Minibinder variants against GPN-loop GTPase PAB0955

Target, PAB0955 from Pyrococcus abyssi: MIVVFVGTAGSGKTTLTGEFGRYLEDNYKVAYVNLDTGVKELPYEPSIDVREFVTVEEIMREGYGPNGAIVESYDRLMEKFNEYLNKILRLEKENDYVLIDTPGQMETFLFHEFGVRLMENLPYPLVVYISDPEILKKPNDYCFVRFFALLIDLRLGATTIPALNKVDLLSEEEKERHRKYFEDIDYLTARLKLDPSMQGLMAYKMCSMMTEVLPPVRVLYLSAKTREGFEDLETLAYEHYCTCGDLT

Starting minibinder, 67 residues: DKFREDSYEFINILDPKMSKYRQGIVYDLFAYFRNDPEFLRFVARALGSLFGVPKEKVEDFLRKALS

Computed backbone of the complex, before any changes:
């Protein structure tokens, strides 16, 4: 089973990848893949690490600016695309789980050919979109998280599940509030109507559209520190693999 | 209908390899905003930017879909 973690810098995505892998190792064989050319340290031992071929730091020493160095690193990875694809496909056959850690700059993975083409060629990958709860300040933010998960799904061609990380830092009241906004459309809609701004109207129409045209969203609530939600993520990954693998 | 035909033509421009399931989602997204020109423009332009489609192709679709 292939699980791909996507999220912004500071979301805790890389730590979560390592800790979820250690959780699975109690019962499963797990391999780790690092696709981030700019990460400094990893909390896991990767079977595939793109930093062995190229790093952002090395490219910056050649005279590139930070953003240019990131793009150039993935342009160079494209020269080895088939090699990395074949290595990942071999890991999938040899392990129960392959956990893929993506660039800390999420837009690099979404917009560069390397990420999109890789995802097109993987067997039934599940994408977990990791967000920090600190971005959820207003009712419209819940709509934007759901909508961005949809955009990731469309761009990568892979089932994408939004997840909140660092939920160990939240009170039970805060967790319940996040759950209500994600899971109770009437609760969210009532509060969206209170915002007369263009952003509020946009969020309302997006949430209404997603409710009409998409199946109900499942949102994961995760902590790398306490392992909260790891059983739910494991169950979801298994259900996804069984559903996609059985097309009869 | 012409709106459906124009929508699927644009979806093919977005990504010729998009699965039929995802093509259907994008069509439903456009159809939901069929009578909301401002939001149809927003969604089409957002998807065009996401998939790296030339702006001229996005505006050509919008001209046809909103006529």
């Amino acid at each position: 089973m292939i699980v791909v973690f996507v999220g912004t810098a500071g979301s805790g995505k890389t730590t979560l990848t390592g800790e979820f892998g250690r959780y699975l190792e109690d019962n499963y064989k797990v391999a780790y893949v690092n696709l981030d050319t700019g990460v400094k340290e990893l909390p896991y031992e990767p079977s595939i690490d793109v930093r062995e071929f190229v790093t952002v730091e090395e490219i910056m020493r050649e005279g590139y600016g930070p953003n240019g160095a990131i793009v150039e690193s993935y342009d160079r990875l494209m020269e080895k695309f088939n090699e990395y694809l074949n290595k990942i496909l071999r890991l999938e056959k040899e392990n129960d789980y392959v956990l893929i850690d993506t660039p800390g700059q999420m837009e690099t993975f979404l917009f560069h050919e390397f990420g999109v083409r890789l995802m097109e060629n993987l067997p039934y990958p599940l994408v977990v979109y990791i967000s920090d709860p600190e971005i959820l300040k207003k009712p419209n933010d819940y709509c934007f998280v759901r909508f961005f998960a949809l955009l990731i799904d469309l761009r990568l061609g892979a089932t994408t599940i939004p997840a909140l990380n660092k939920v160990d830092l939240l009170s039970e009241e805060e967790k319940e509030r996040h759950r209500k906004y994600f899971e109770d459309i009437d609760y969210l809609t009532a509060r969206l109507k209170l915002d007369p701004s263009m952003q509020g109207l946009m969020a309302y129409k997006m949430c209404s559209m997603m409710t009409e045209v998409l199946p109900p969203v499942r949102v994961l609530y995760l902590s790398a520190k306490t392992r909260e939600g790891f059983e739910d993520l494991e169950t979801l990954a298994y259900e996804h693999y069984c559903t996609c693998g059985d097309l009869t | 209908d012409k709106f459906r035909e124009d929508s699927y033509e644009f979806i093919n421009i977005l990504d010729p390899k998009m699965s039929k399931y995802r093509q259907g989602i994008v069509y439903d997204l456009f159809a939901y905003f069929r009578n909301d020109p401002e939001f149809l423009r927003f969604v089409a332009r957002a998807l065009g930017s996401l998939f790296g489609v030339p702006k001229e192709k996005v505006e050509d679709f919008l001209r046809k879909a909103l006529s």

The site is largely helical. Target Phe111, Leu151, Leu154, Met202, Met206, Met209 and Val213 offer a hydrophobic surface, accompanied by the charges of Asp153, Arg155, Lys205 and Glu212. The binder meets it mainly with helices 2 and 3.

All structures and outcomes here come from computation, not experiment. Each variant is made from and compared with the reference, the best design so far.

1. The prediction for Arg22Asp with Tyr32Ile is that binding deteriorates sharply. In the reference, binder Arg22 on helix 2 forms a salt bridge with target Asp153 and hydrogen bonds to the backbone of Asp153 and Gly157, while binder Tyr32 lies against target Met209 and Glu212. The variant cannot be placed reliably. Aspartate may repel target Asp153, but the two mutations are not separated.

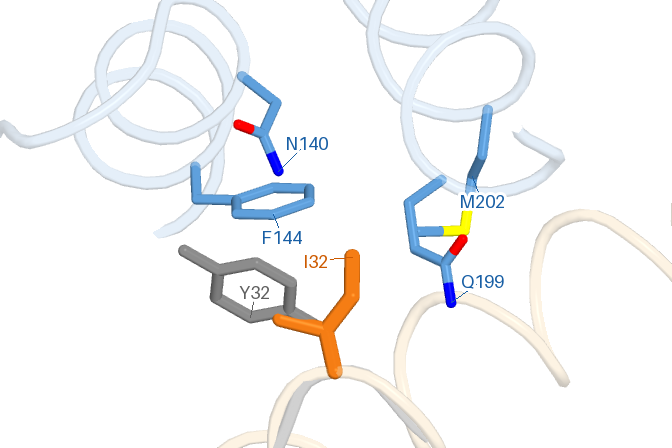
Tyr32Ile, with the old binder laid onto the new pose, the old side chain gray, the new one orange, and target Asn140, Phe144, Gln199 and Met202 blue. Throughout, dashed lines are the polar contacts of just the one model drawn; only those that persist from model to model count as bonds in the text.

2. The binder is changed by Lys17His and Phe39Trp, and predicted binding is impaired. Binder loop position 17 only grazes target Glu120 with either residue. On helix 3, the larger ring at 39 keeps target Met202 and Lys205 but trades Leu201 for Met206, so its bulk may fit less well.

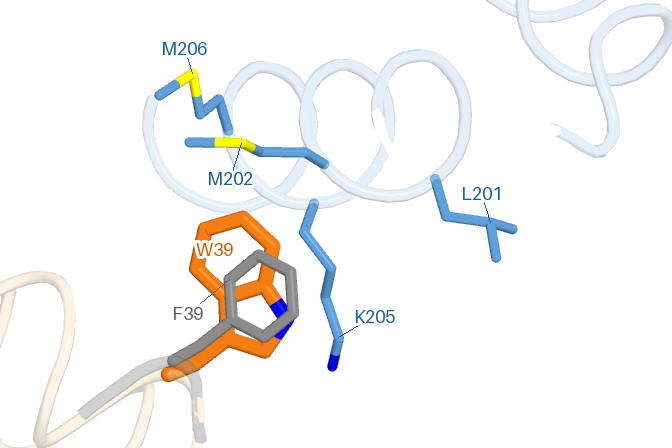
Phe39Trp with target Leu201, Met202, Lys205 and Met206.

3. Scoring Arg22Tyr, Ile25Gln and Phe39Asp suggests much poorer binding. No dependable pose emerges. Tyrosine cannot keep the salt bridge to target Asp153, glutamine replaces a hydrophobic partner of target Leu214, and aspartate brings charge to where a ring met target Leu201 and Met202. Any of these could contribute.

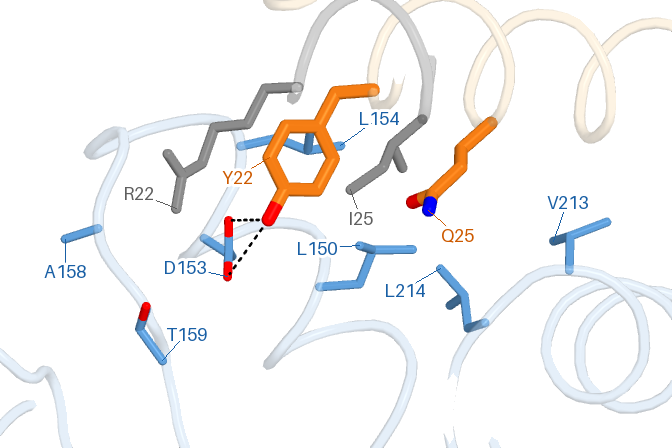
Arg22Tyr and Ile25Gln with target Asp153, Leu154, Ala158 and Leu214.

4. In our computational screen, Asp28Trp is predicted to weaken binding greatly. This helix 2 position keeps target Val213 and adds Met209, but binder Phe33 loses target Met209 and binder Tyr32 loses target Glu212. The indole may crowd its neighbours, at a cost that new contacts from binder Phe39 and Leu50 do not repay.

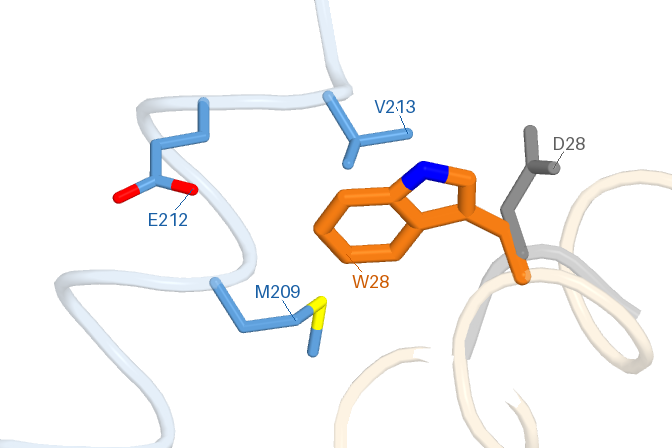
Asp28Trp with target Met209, Glu212 and Val213.

5. Following Phe39Tyr and Phe51Tyr, the binder is expected to bind more weakly. Binder Tyr39 loses target Leu201, and binder Tyr51 exchanges packing against target Leu154 and Arg155 for a hydrogen bond to the Leu154 backbone. The salt bridge from binder Asp36 to target Lys205 also disappears. The added hydroxyls seem to disturb more than they supply.

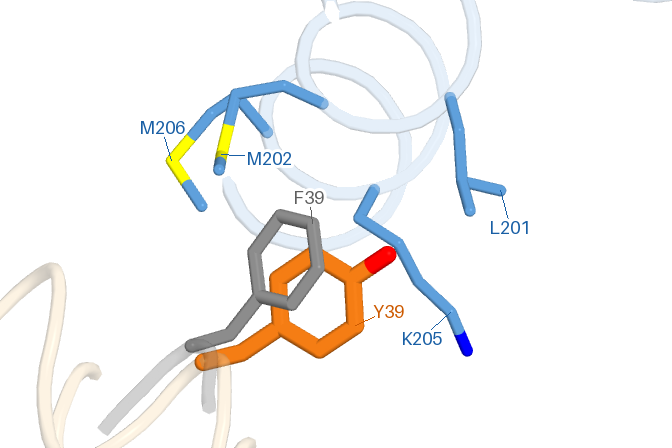
Phe39Tyr with target Leu201, Met202, Lys205 and Met206.

6. Compared with the reference, the binder carrying Leu50Trp shows about the same predicted affinity. On helix 3, tryptophan retains target Phe111, Leu151 and Arg155, reaches Leu110 and Phe148, and hydrogen bonds to the Leu151 backbone. Binder Phe39 and Phe42, however, lose target Leu201 and Met206 respectively, which may cancel the gain. The mutation is not kept.

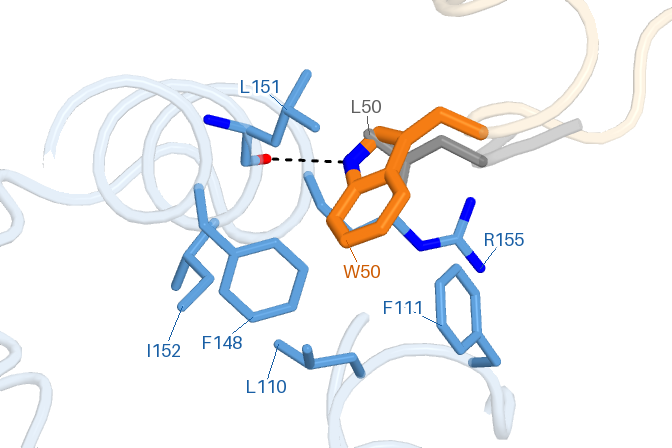
Leu50Trp with target Leu110, Phe111, Phe148, Leu151 and Arg155.

7. For Tyr32Leu, Phe39Leu and Phe51Glu, the takeaway is a large fall in predicted binding. Three aromatic side chains leave the interface, and the resulting pose is uncertain. Glutamate might pair with target Arg155, but is probably a poor substitute for a ring against target Leu154.

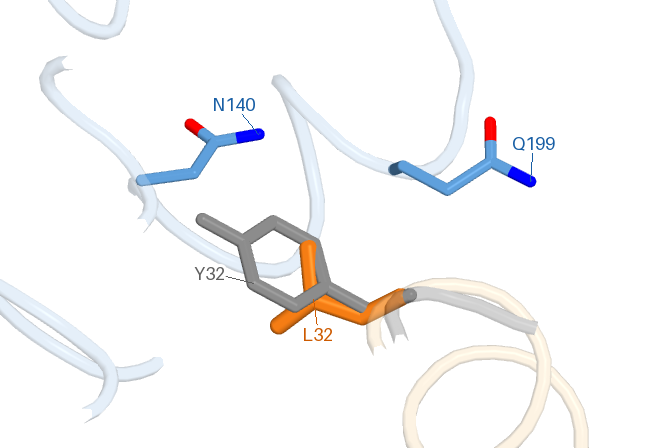
Tyr32Leu with target Asn140 and Gln199, the old binder overlaid on the new pose.

8. The binder receives Phe39Glu and Phe51Asp, and what follows is severe impairment of modelled binding. The new contacts cannot be trusted. Both rings lay against partly hydrophobic surface, near target Met202 and Leu154 respectively, where stripping water from a carboxylate is likely to be costly.

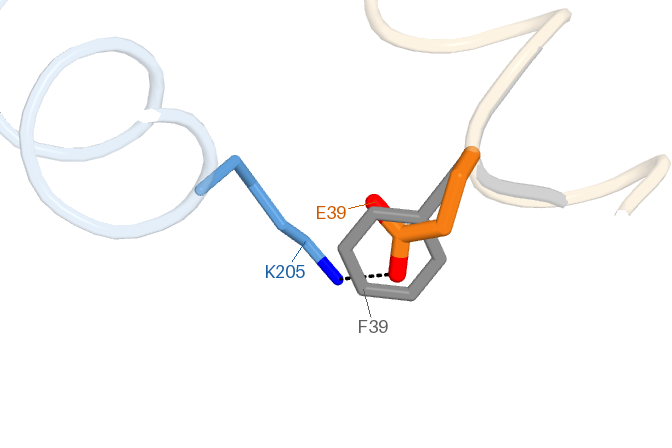
Phe39Glu with target Lys205, the old binder overlaid on the new pose.

9. Scoring Phe42Leu suggests poorer binding to the target. Binder Phe42 on helix 3 rests against target Met202 and Met206, whereas leucine only brushes Met202. Methionine pairs well with aromatic rings, and the smaller side chain apparently lacks the reach needed here.

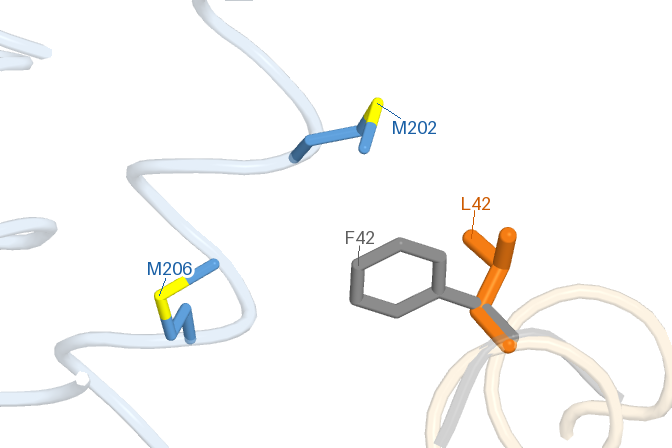
Phe42Leu with target Met202 and Met206.

10. The screen predicts that Asp36Tyr, Phe39Trp and Leu47Phe greatly weaken binding. The model settles on no reliable arrangement. Binder loop residue 36 gives up the charge that paired with target Lys205, while 39 and 47 both grow, the latter beside target Leu151 and Leu154. Lost attraction and crowding are both plausible causes.

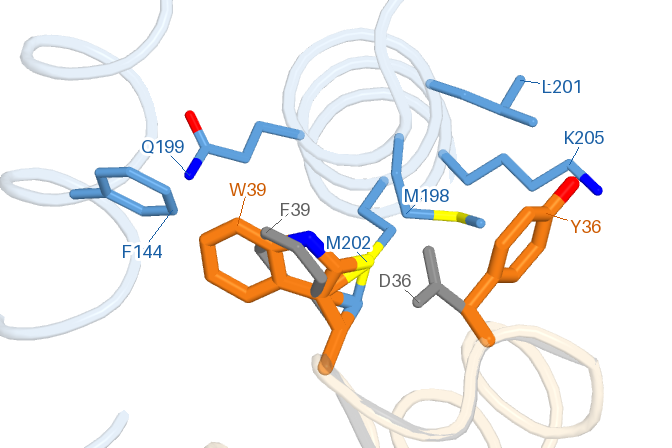
Phe39Trp and Asp36Tyr with target Leu201, Met202 and Lys205, the old binder overlaid on the new pose.

11. Following Ser49Phe and Phe51Glu, the binder is predicted to bind far more weakly. Binder Ser49 only skims target Phe111 in the reference, and the variant has no trustworthy pose. Every variant so far with an acid at binder position 51 fares badly, which implicates the lost ring, although that change never occurs alone.

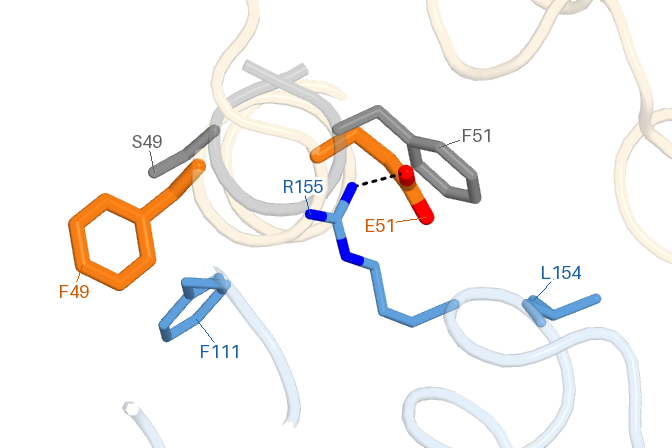
Phe51Glu and Ser49Phe with target Phe111, Leu154 and Arg155.

12. Against the reference, the binder carrying Asp36Glu and Phe51Trp shows essentially no change in computed affinity. Glutamate preserves the salt bridge to target Lys205, and tryptophan still covers target Leu154 and Arg155. Conserving charge and a largely nonpolar ring appears sufficient. The starting design remains the reference.

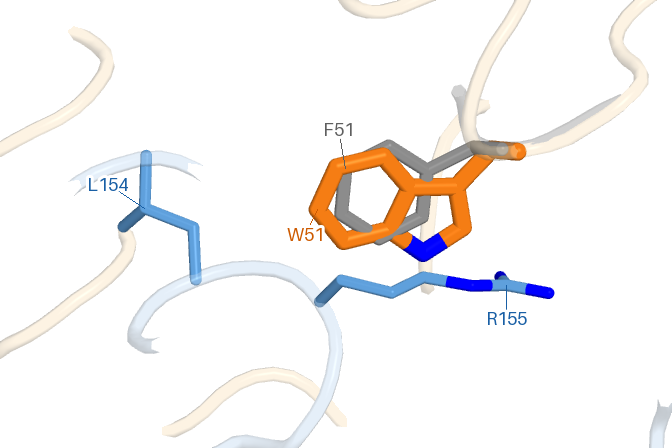
Phe51Trp with target Leu154 and Arg155.

13. The prediction for Asp28Arg, Ser49Met and Leu50Val is that binding improves. Binder Arg28 stays against target Val213 and adds a hydrogen bond to its backbone. Binder Met49 makes no lasting contact, and Val50 keeps target Phe111 and Arg155 but not Leu151. A flexible hydrogen bond donor at 28 is a plausible source of the gain, though it is not tested alone. This variant becomes the reference.

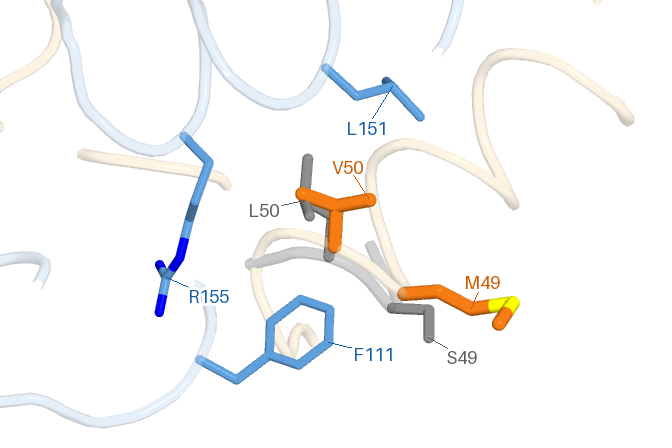
Leu50Val and Ser49Met with target Phe111, Leu151 and Arg155.

14. The binder is changed by Leu29Met and Ala46Ser, and predicted binding is enhanced. Methionine on helix 2 meets target Leu150 and Met209, as leucine did. Serine on helix 3 sits against target Phe147, which alanine hardly reached, and binder Phe33 and Val43 both gain target Met206. The helices may seat more closely, and both mutations are carried forward.

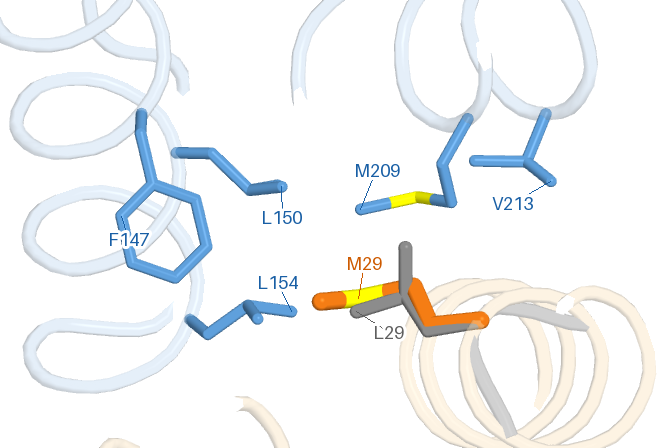
Leu29Met with target Phe147, Leu150, Leu154, Met209 and Val213.

15. Scoring Arg45Glu suggests slightly better binding. Neither side chain at this helix 3 position touches the target consistently, so the contacts do not explain the result. The mutation joins the reference.

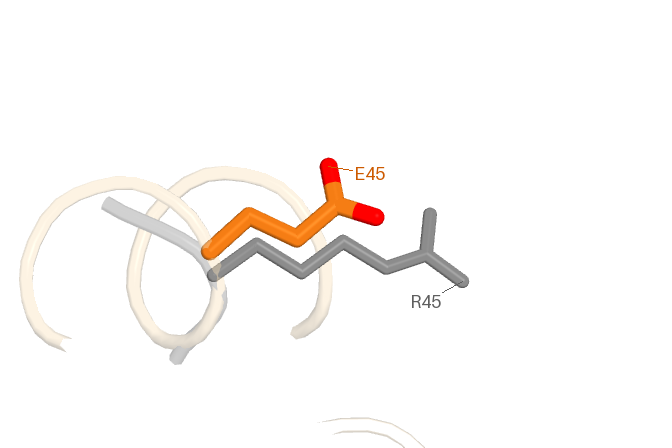
Arg45Glu, with no target residue close enough to draw.

16. In the screen, Tyr32Phe with Phe39Gly is predicted to strengthen binding slightly. Binder Phe32 keeps target Ser208, Met209 and Glu212, while Gly39 gives up nearly all the contact its predecessor made. Binder Asp36 regains its salt bridge with target Lys205, and binder Phe42 adds target Phe144, perhaps compensating. The ring at 39 appears dispensable in this setting, so earlier losses may reflect the replacements or their companion mutations. Both changes are kept.

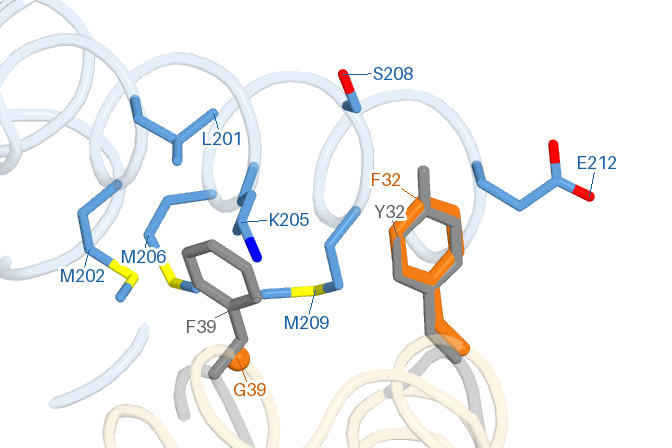
Tyr32Phe and Phe39Gly with target Met202, Lys205, Met206, Ser208, Met209 and Glu212.

17. Following Phe32Ser, the binder is expected to bind about as strongly as before. Serine keeps target Met209, loses Ser208 and hydrogen bonds to Glu212. Binder Met29 also reaches target Leu154, and binder Glu38 pairs with target Lys205. These gains may offset the missing ring, and the reference stays unchanged.

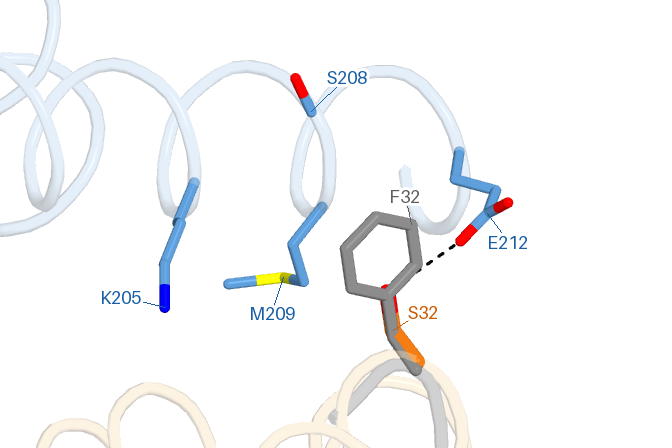
Phe32Ser with target Lys205, Ser208, Met209 and Glu212.

Variant 16 is the best overall, combining Asp28Arg, Leu29Met, Tyr32Phe, Phe39Gly, Arg45Glu, Ala46Ser, Ser49Met and Leu50Val. Its interface is modelled with confidence, and its predicted binding is far better than that of the start.

Final sequence: DKFREDSYEFINILDPKMSKYRQGIVYRMFAFFRNDPEGLRFVAESLGMVFGVPKEKVEDFLRKALS

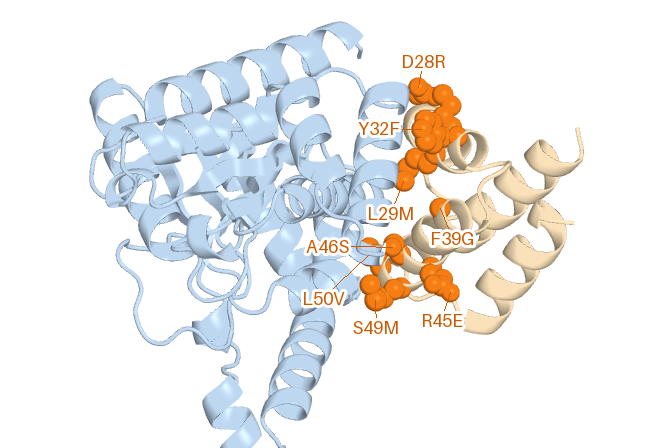
The final complex, with the target pale blue, the binder pale orange and side chains that differ from the start as orange spheres.

The predictions favor a hydrophobic binder face with polar anchors. On helix 2, these anchors are Arg22, paired with target Asp153, and Arg28, bonded to the backbone of target Val213. Binder Ile25, Val26, Met29 and Phe33 supply nonpolar contact with target Leu150, Leu154, Met209 and Leu214. In the following loop, either acidic residue at 36 can pair with target Lys205.

On helix 3, the predictions favor phenylalanine at 42 against target Met202 and Met206, and phenylalanine or tryptophan at 51 against target Leu154 and Arg155. Serine fits at binder position 46, and 50 accepts hydrophobic side chains of several sizes. In the later designs, binder positions 32 and 39 can do without rings. The models disfavor tryptophan at 28 and leucine at 42 and, judging only from combined mutations, the loss of Arg22, acids at 39 or 51, and larger rings at 39.